The target is the MoaD/ThiS family protein of Maribrevibacterium harenarium.

Target sequence: MTCVKPLIRVSLSKKPACSPSKGVKVVIGVVPMKINVLFFASAKDVFRCAATDVVLEEACTVLALKQQLASQFDVPLAEVEKLRASIDQDFARDEDLVDPQQHREVALFPPVTGG

Starting nanobody, numbered sequentially along the chain: QVQLVESGGGLVQAGGSLRLSCAASGNIGNIYVMGWYRQTPGSQRELVATIMMSKDDYAGNTNYVDSVKGRFTISGDNAKNTVYLQMSSLKPEDTAVYYCNLKDGGYDGYEPPQYWGQGTQVTVSS

Here is the predicted structure of the unmutated complex.
């Protein structure tokens, strides 16, 4: 399973992804297999939607997430690689990790164009 | 090139409320994150709440540290580049200097410019 398994359209009907080990209380919420990806400003036009959920089985880089999104949405990779990212509202670099055990959200948005 | 001005701090009894404001001025990108951090003497600044801001009047998502969830509300006025922190049900442990922060997400670099306000004291007496 790759780090990205996006739906073409956002779906809220996915089954709860919870299969906890018995007897470990700190595992509540341990399987947030979904990352909510938000698109702001012109990124909404690039992806033709405002948001999508992606399923991650393991941590992946922001760059890897971008590459998978470009492939799944059939968008030129060059247009996606330009986008800036944040992980849980903390701005991130392409090499930073998106970890489904720790993070809930990635936002993609255009770089500054001046002024 | 960005300046942040906080206001609204003060002394309040436990259980009370305060509203902090932070107005940003200067050349700010189209997407940015504003937030509030707090610091007690001898400690590092700690996140309190953040809100993603957009000049396109898009309502941004918010994030809170667990200890303030349900008691504090961050909100923004994108037209004024201003954020507010409504603090309710205040506890003595909320006593700190509260700092406004802005991170400009539209910048090309890998490390977005980050700006801090001067801080405003919040003191909650029991």
């Amino acid at each position: 399973m790759t780090c990205v398994k996006p739906l073409i359209r956002v779906s809220l009907s996915k089954k709860p992804a919870c299969s906890p080990s018995k007897g470990v209380k700190v595992v509540i919420g341990v399987v947030p297999m979904k990352i909510n990806v938000l698109f702001f400003a012109s990124a909404k036009d690039v992806f033709r939607c405002a948001a999508t959920d992606v399923v991650l089985e393991e941590a992946c880089t922001v760059l890897a997430l971008k590459q998978q999104l470009a492939s799944q949405f059939d968008v030129p990779l060059a247009e996606v690689e330009k986008l800036r990212a944040s992980i849980d509202q903390d701005f991130a670099r392409d090499e930073d990790l998106v970890d489904p055990q720790q993070h809930r959200e990635v936002a993609l948005f255009p770089p500054v164009t001046g002024g | 090139q960005v300046q942040l001005v906080e206001s609204g701090g003060g002394l309040v009894q436990a259980g009370g409320s305060l509203r902090l404001s932070c107005a940003a001025s200067g050349n700010i990108g189209n997407i940015y994150v504003m937030g509030w951090y707090r610091q007690t003497p001898g400690s590092q600044r700690e996140l309190v709440a953040t809100i993603m801001m957009s000049k396109d009047d898009y309502a941004g998502n918010t994030n809170y540290v667990d200890s303030v969830k349900g008691r504090f509300t961050i909100s923004g006025d994108n037209a004024k580049n201003t954020v507010y922190l409504q603090m309710s049900s205040l506890k003595p442990e909320d006593t700190a200097v509260y700092y406004c922060n802005l991170k400009d997400g539209g910048y090309d670099g890998y490390e977005p410019p980050q700006y801090w306000g001067q801080g405003t004291q919040v003191t909650v007496s029991s």

Every structure described here, like every gain, loss or neutral result, is a computational estimate rather than a measurement.

## Round 1: G105A and G109A

Swapping G105A and G109A together in the nanobody's CDR3 is expected to leave affinity about the same. In the starting design, the backbone of G105 hydrogen-bonds to target R84, and G109 grazes the same arginine. The variant cannot be placed reliably on the target, so contacts offer no explanation. The starting design remains the reference, the best design so far, on which each round builds.

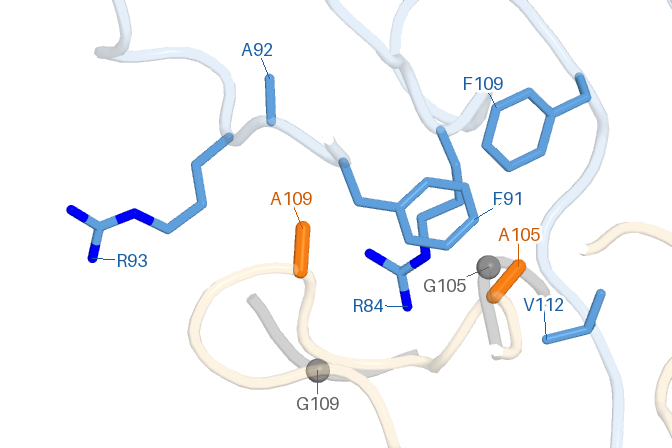
G105A and G109A near target R84, F91 and F109, with old side chains in gray, new ones in orange and target residues in blue. Only one of the repeated predictions is pictured each time, with dashes for its possible hydrogen bonds; the text counts only contacts that most of the models share.

## Round 2: D108K

With D108K in CDR3, the nanobody is predicted to bind about as well as the reference. The aspartate has no stable partner, and the lysine only brushes target R84. Reversing the charge probably matters little because neither side chain is closely engaged. The swap is not kept.

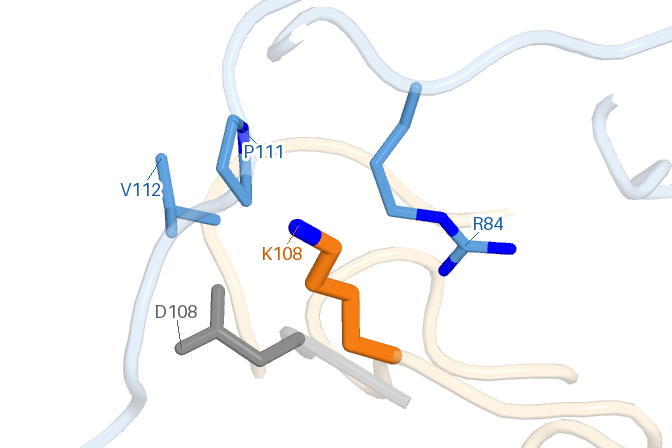
D108K with target R84, P111 and V112.

## Round 3: I51F

The CDR2 swap I51F is expected to enhance affinity. Both isoleucine and phenylalanine make only glancing contact with target Q89, and the backbone hydrogen bond from binder G105 to target R84 disappears, so the contacts do not explain the gain. The larger ring may act within the nanobody itself. This variant becomes the reference.

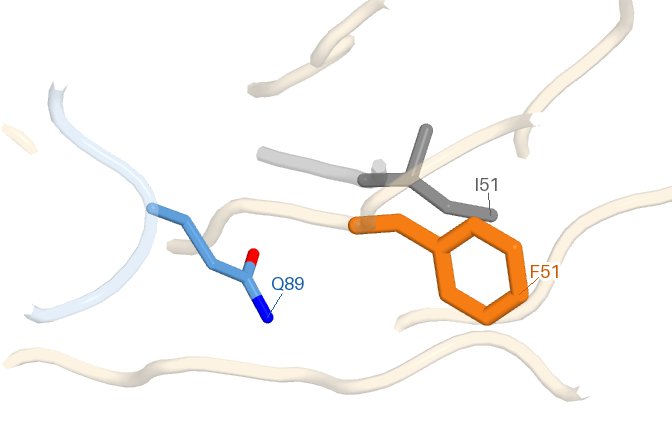
I51F beside target Q89.

## Round 4: G29S and V33I

Together, G29S and V33I in CDR1 make no appreciable difference to predicted binding. Position 29 finds no lasting partner as either glycine or serine. At position 33, isoleucine rests against target Q89 and F91 just as valine does, so its extra carbon appears to reach nothing new. Neither swap is retained.

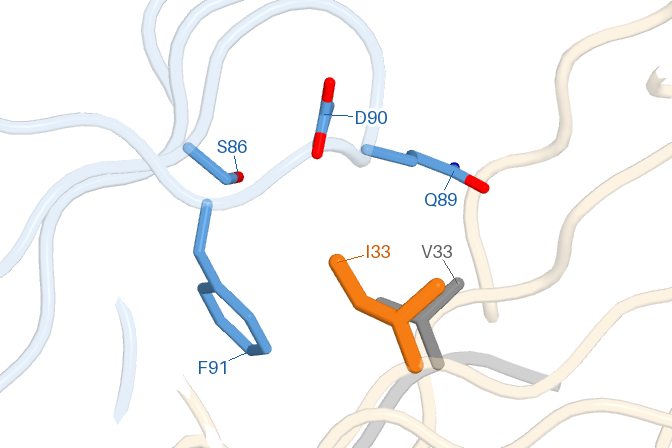
V33I with target S86, Q89, D90 and F91.

## Round 5: G105F

A nanobody carrying G105F is more likely to bind, by the model. Where glycine only skims target R84, F91 and F109, the new CDR3 ring lies against target S86, Q89, D90, F91 and F109. It plausibly fills a space that glycine leaves empty, burying nonpolar surface against the target's aromatic residues.

The pose also shifts. Binder M52 gains contact with target F109, and binder K103 forms a salt bridge with target D90. In exchange, binder V33, M52 and Y58 lose their packing against target F91, Q89 and F40, respectively. G105F joins the reference.

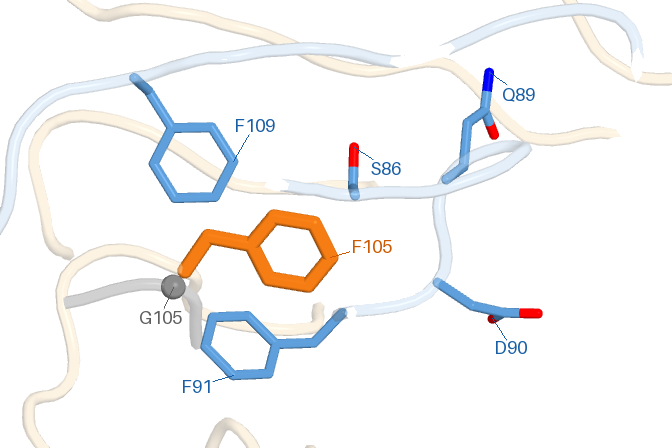
G105F among target S86, Q89, D90, F91 and F109.

## Round 6: Y110R

Predicted affinity is essentially unchanged by Y110R in CDR3. The tyrosine has only marginal contact with target F91, leaving little to lose. The arginine sits near the like charge of target R93, apparently at little net cost. The reference keeps its tyrosine.

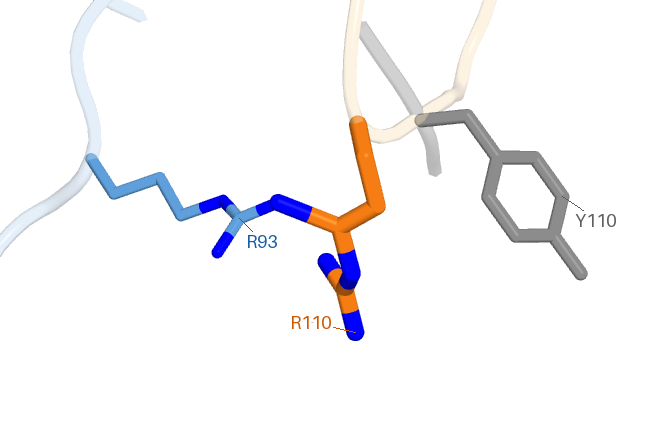
Y110R near target R93.

## Round 7: I31L and V33I

Combining I31L with V33I in CDR1 is expected to reduce affinity sharply. In the reference, I31 nestles against target F40 and F109, and V33 against target Q89; the variant has no dependable pose. Because V33I was tolerated in round 4, suspicion falls on the leucine, which branches farther from the backbone than isoleucine does. However, that round used an earlier reference, and I31L is not tested alone. Both swaps are discarded.

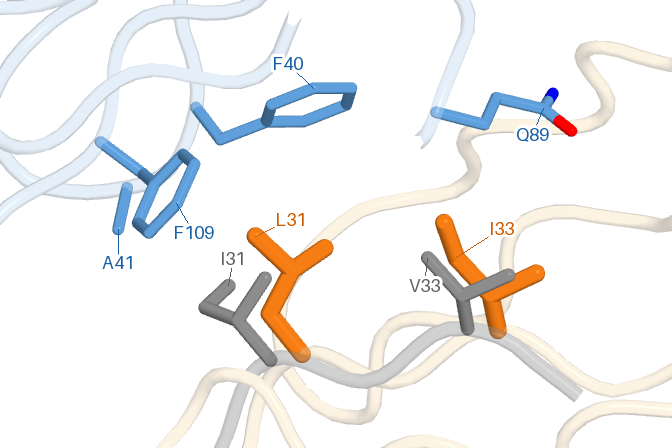
I31L and V33I with target F40, A41, Q89 and F109.

## Round 8: Y107F and Y110R

The CDR3 pair Y107F and Y110R is predicted to bind better than the reference. Position 107 keeps its backbone hydrogen bond to target R84 and, without the hydroxyl, also settles against target F91. Position 110 trades its faint contact with F91 for a backbone hydrogen bond to target R93.

Since Y110R alone was neutral on the same reference, the gain seems to require Y107F, either by itself or in cooperation with the arginine. A less polar ring may sit more comfortably beside F91. Both swaps are carried forward.

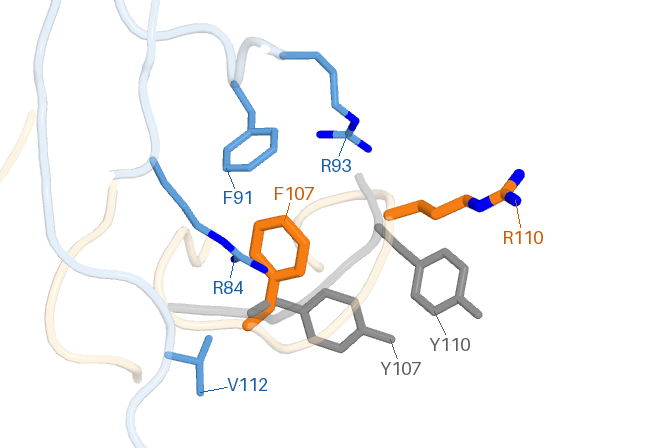
Y107F and Y110R with target R84, F91, R93 and V112.

## Round 9: G106H

By the model, G106H leaves the nanobody about as likely to bind as before. The CDR3 histidine leans on target V112, which glycine scarcely reaches, and binder F107 gains packing against target R84. These additions bring no evident benefit, suggesting that extra contact near V112 is worth little. Glycine stays in the reference.

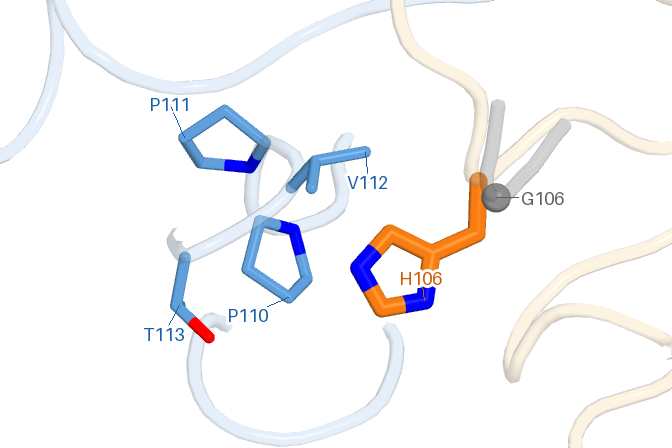
G106H beside target P110, P111, V112 and T113.

## Round 10: F51R and F105L

With F51R in CDR2 and F105L in CDR3, the design is predicted to bind far worse. Position 51 still only grazes target Q89. Leucine at 105 keeps contact with target F91 and F109 but gives up S86, Q89 and D90. Binder M52 also loses target A107 and F109, and binder F107 loses target F91.

A new salt bridge between binder D108 and target R84 does not compensate. The smaller side chain at 105 and the charge at 51 could each contribute, and neither is kept.

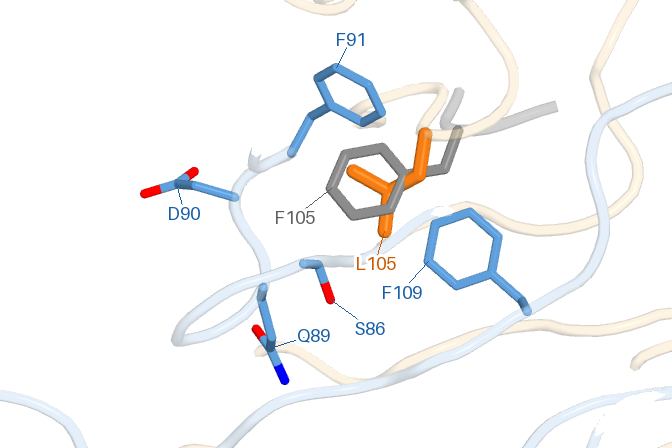
F105L among target S86, Q89, D90, F91 and F109.

## Round 11: I31P and P112F

Introducing I31P in CDR1 and P112F in CDR3 makes binding less likely, by the model. Proline at 31 preserves the contacts with target F40 and F109. Phenylalanine at 112 extends beyond the original contact with target F91 to S86, D90 and F109, all of which binder F105 already touches in the reference.

The pose moves, and binder D56, K103 and F105 gain hydrogen bonds to target A41, Q89 and R84, respectively. However, binder M52 parts from target A107 and F109, and F105 from target D90. The two rings may compete for one patch, although the proline's share cannot be separated. The reference is unchanged.

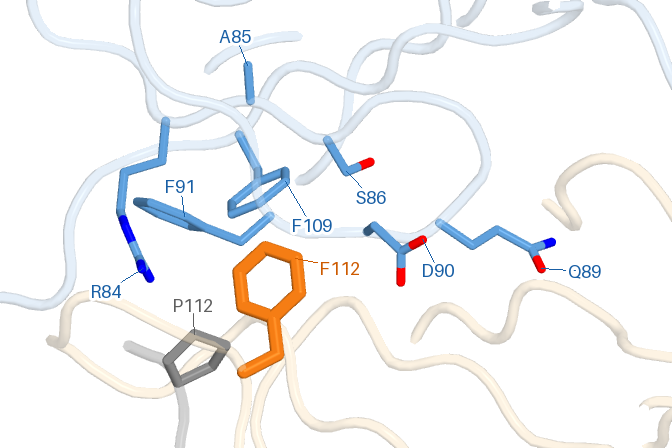
P112F with target S86, D90, F91, F109 and neighboring residues.

## Round 12: F105A

On its own, F105A is expected to reduce affinity greatly. The phenylalanine spans target S86, Q89, D90, F91 and F109, whereas the alanine variant yields no trustworthy pose. A methyl group presumably cannot fill the space the ring occupies, consistent with the gain over glycine in round 5. F105 is retained.

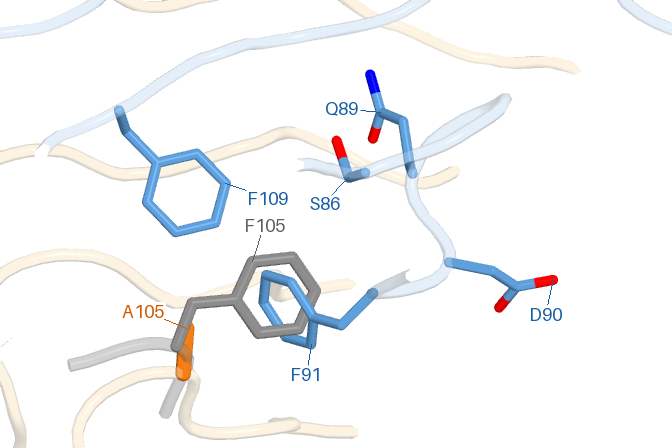
F105A with target S86, Q89, D90, F91 and F109.

## Round 13: D57G and F107M

The variant with D57G in CDR2 and F107M in CDR3 is predicted to bind much as the reference does. Glycine removes the salt bridge to target K44. Methionine loses the packing against target F91 but keeps the backbone hydrogen bond to target R84, and binder F105 gains one to that residue too. Either the lost contacts are dispensable or the changes offset one another. Neither swap is adopted.

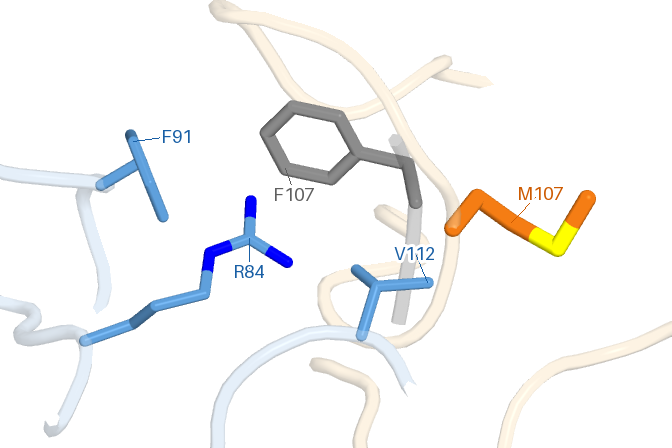
F107M with target R84, F91 and V112.

## Round 14: M52Q

M52Q in CDR2 leaves the nanobody far less likely to bind, by the model. Methionine lies across a nonpolar patch formed by target F40, A107 and F109, and with glutamine no reliable pose emerges. The two side chains are similar in length, so the probable cause is polarity: an amide would shed water here with few hydrogen-bond partners to replace it. The reference keeps M52.

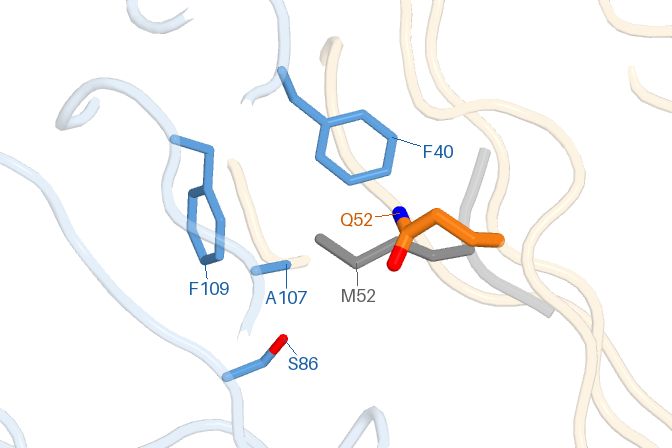
M52Q, laid onto the earlier design's pose, with target F40, S86, A107 and F109.

## Round 15: I31V and M34W

Made together in CDR1, I31V and M34W are expected to enhance affinity. The shorter valine keeps contact with target F109 but releases F40, while position 34 has no persistent target contact before or after. Elsewhere, binder M52 comes to rest against target Q89, framework N61 packs against target E105, and framework N63 hydrogen-bonds to target Q89. These gains suggest a subtle reseating of the nanobody, which cannot be credited to either swap alone. Both enter the reference.

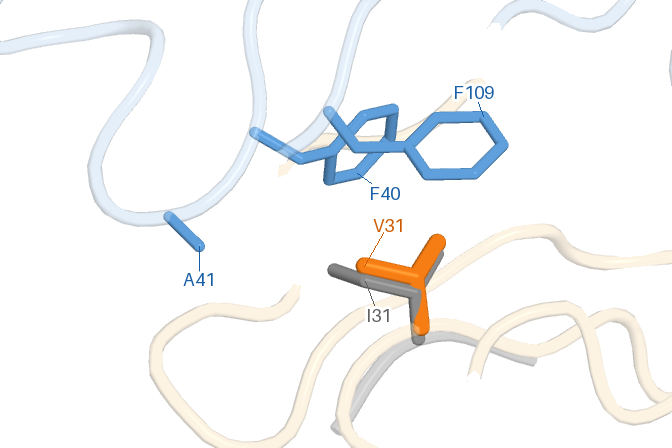
I31V beside target F40, A41 and F109.

## Round 16: F105L and F107Y

Pairing F105L with F107Y gives a design that is predicted to bind worse. Both positions keep their backbone hydrogen bonds to target R84, but their side chains cover less of the target. Leucine again loses S86, Q89 and D90, and tyrosine no longer packs against R84 or F91. The salt bridge from binder E111 to target R93 also goes. The result agrees with the earlier rounds at both positions without isolating either, and the phenylalanines stay.

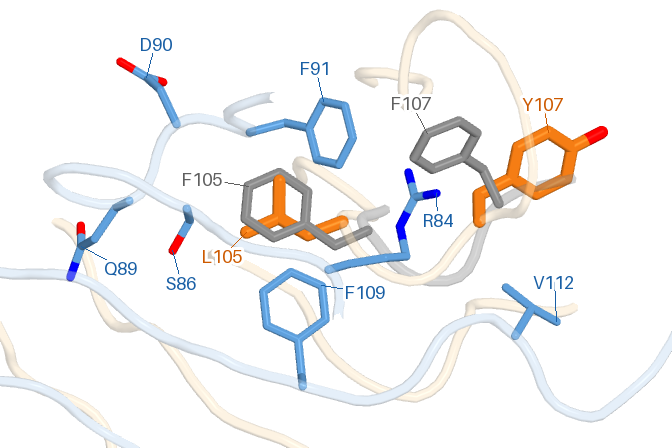
F105L and F107Y with target R84, S86, Q89, D90, F91 and F109.

## Round 17: S54R

The CDR2 swap S54R is expected to reduce affinity markedly. Serine sits against target F40; arginine keeps that contact and adds A41, but brings its positive charge close to target K44. Binder N61 and K103 lose hydrogen bonds to target N36 and the Q89 backbone, respectively, and binder F107 loses its packing against target R84. Repulsion and added bulk probably disturb the fit well beyond the swapped residue. Serine is retained.

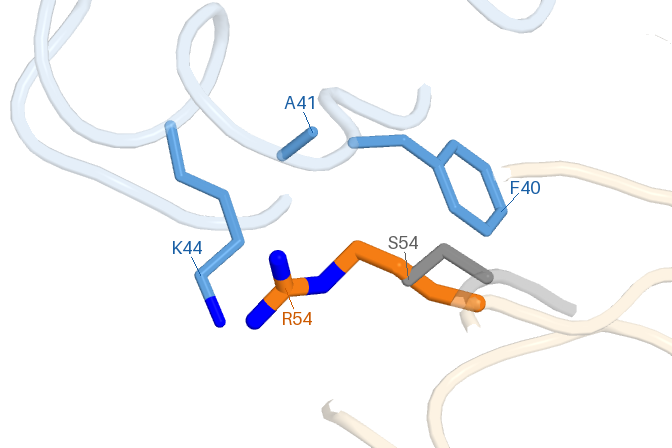
S54R with target F40, A41 and K44.

## What the predictions favor

The best design overall is the reference from round 15, carrying I31V, M34W, I51F, G105F, Y107F and Y110R. It is predicted to bind far better than the starting nanobody, and its interface is modelled with confidence.

Final sequence: QVQLVESGGGLVQAGGSLRLSCAASGNIGNVYVWGWYRQTPGSQRELVATFMMSKDDYAGNTNYVDSVKGRFTISGDNAKNTVYLQMSSLKPEDTAVYYCNLKDFGFDGREPPQYWGQGTQVTVSS

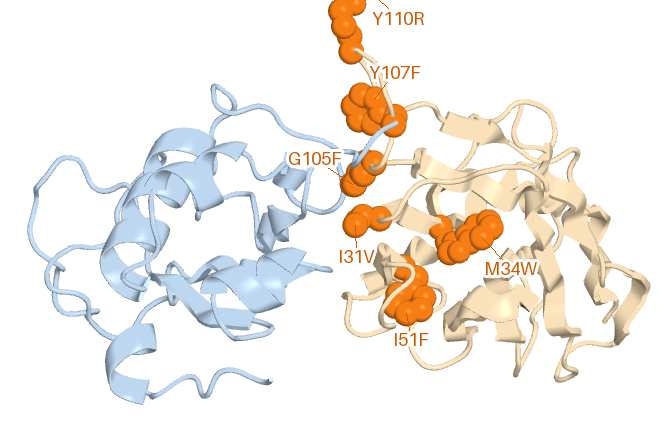
The final complex, with the target in pale blue, the binder in pale orange and side chains that differ from the start as orange spheres.

Against this target, the predictions chiefly favor nonpolar cover for F40, F91, A107 and F109. Binder positions 105 and 52 have the clearest support: a phenylalanine reaching from target F91 and F109 across S86, Q89 and D90, and a methionine over target F40, A107 and F109. The favored designs also have valine or isoleucine at binder position 31 and phenylalanine at 107, though methionine there appears tolerable. Binder F51 and W34 accompany predicted gains with little or no target contact.

Polar contacts surround this core. The CDR3 backbone hydrogen-bonds to target R84 and R93, while binder K103 and E111 pair with target D90 and R93. Binder T50, N61 and N63 all bond to target Q89. Most of these contacts are not tested individually.

The predictions argue against shrinking F105, placing a polar amide at binder position 52, or putting a large positive side chain at 54, near target K44. With less certainty, because these swaps come in pairs, they also disfavor leucine or proline at 31, arginine at 51, and a second ring at 112 that crowds the site of F105.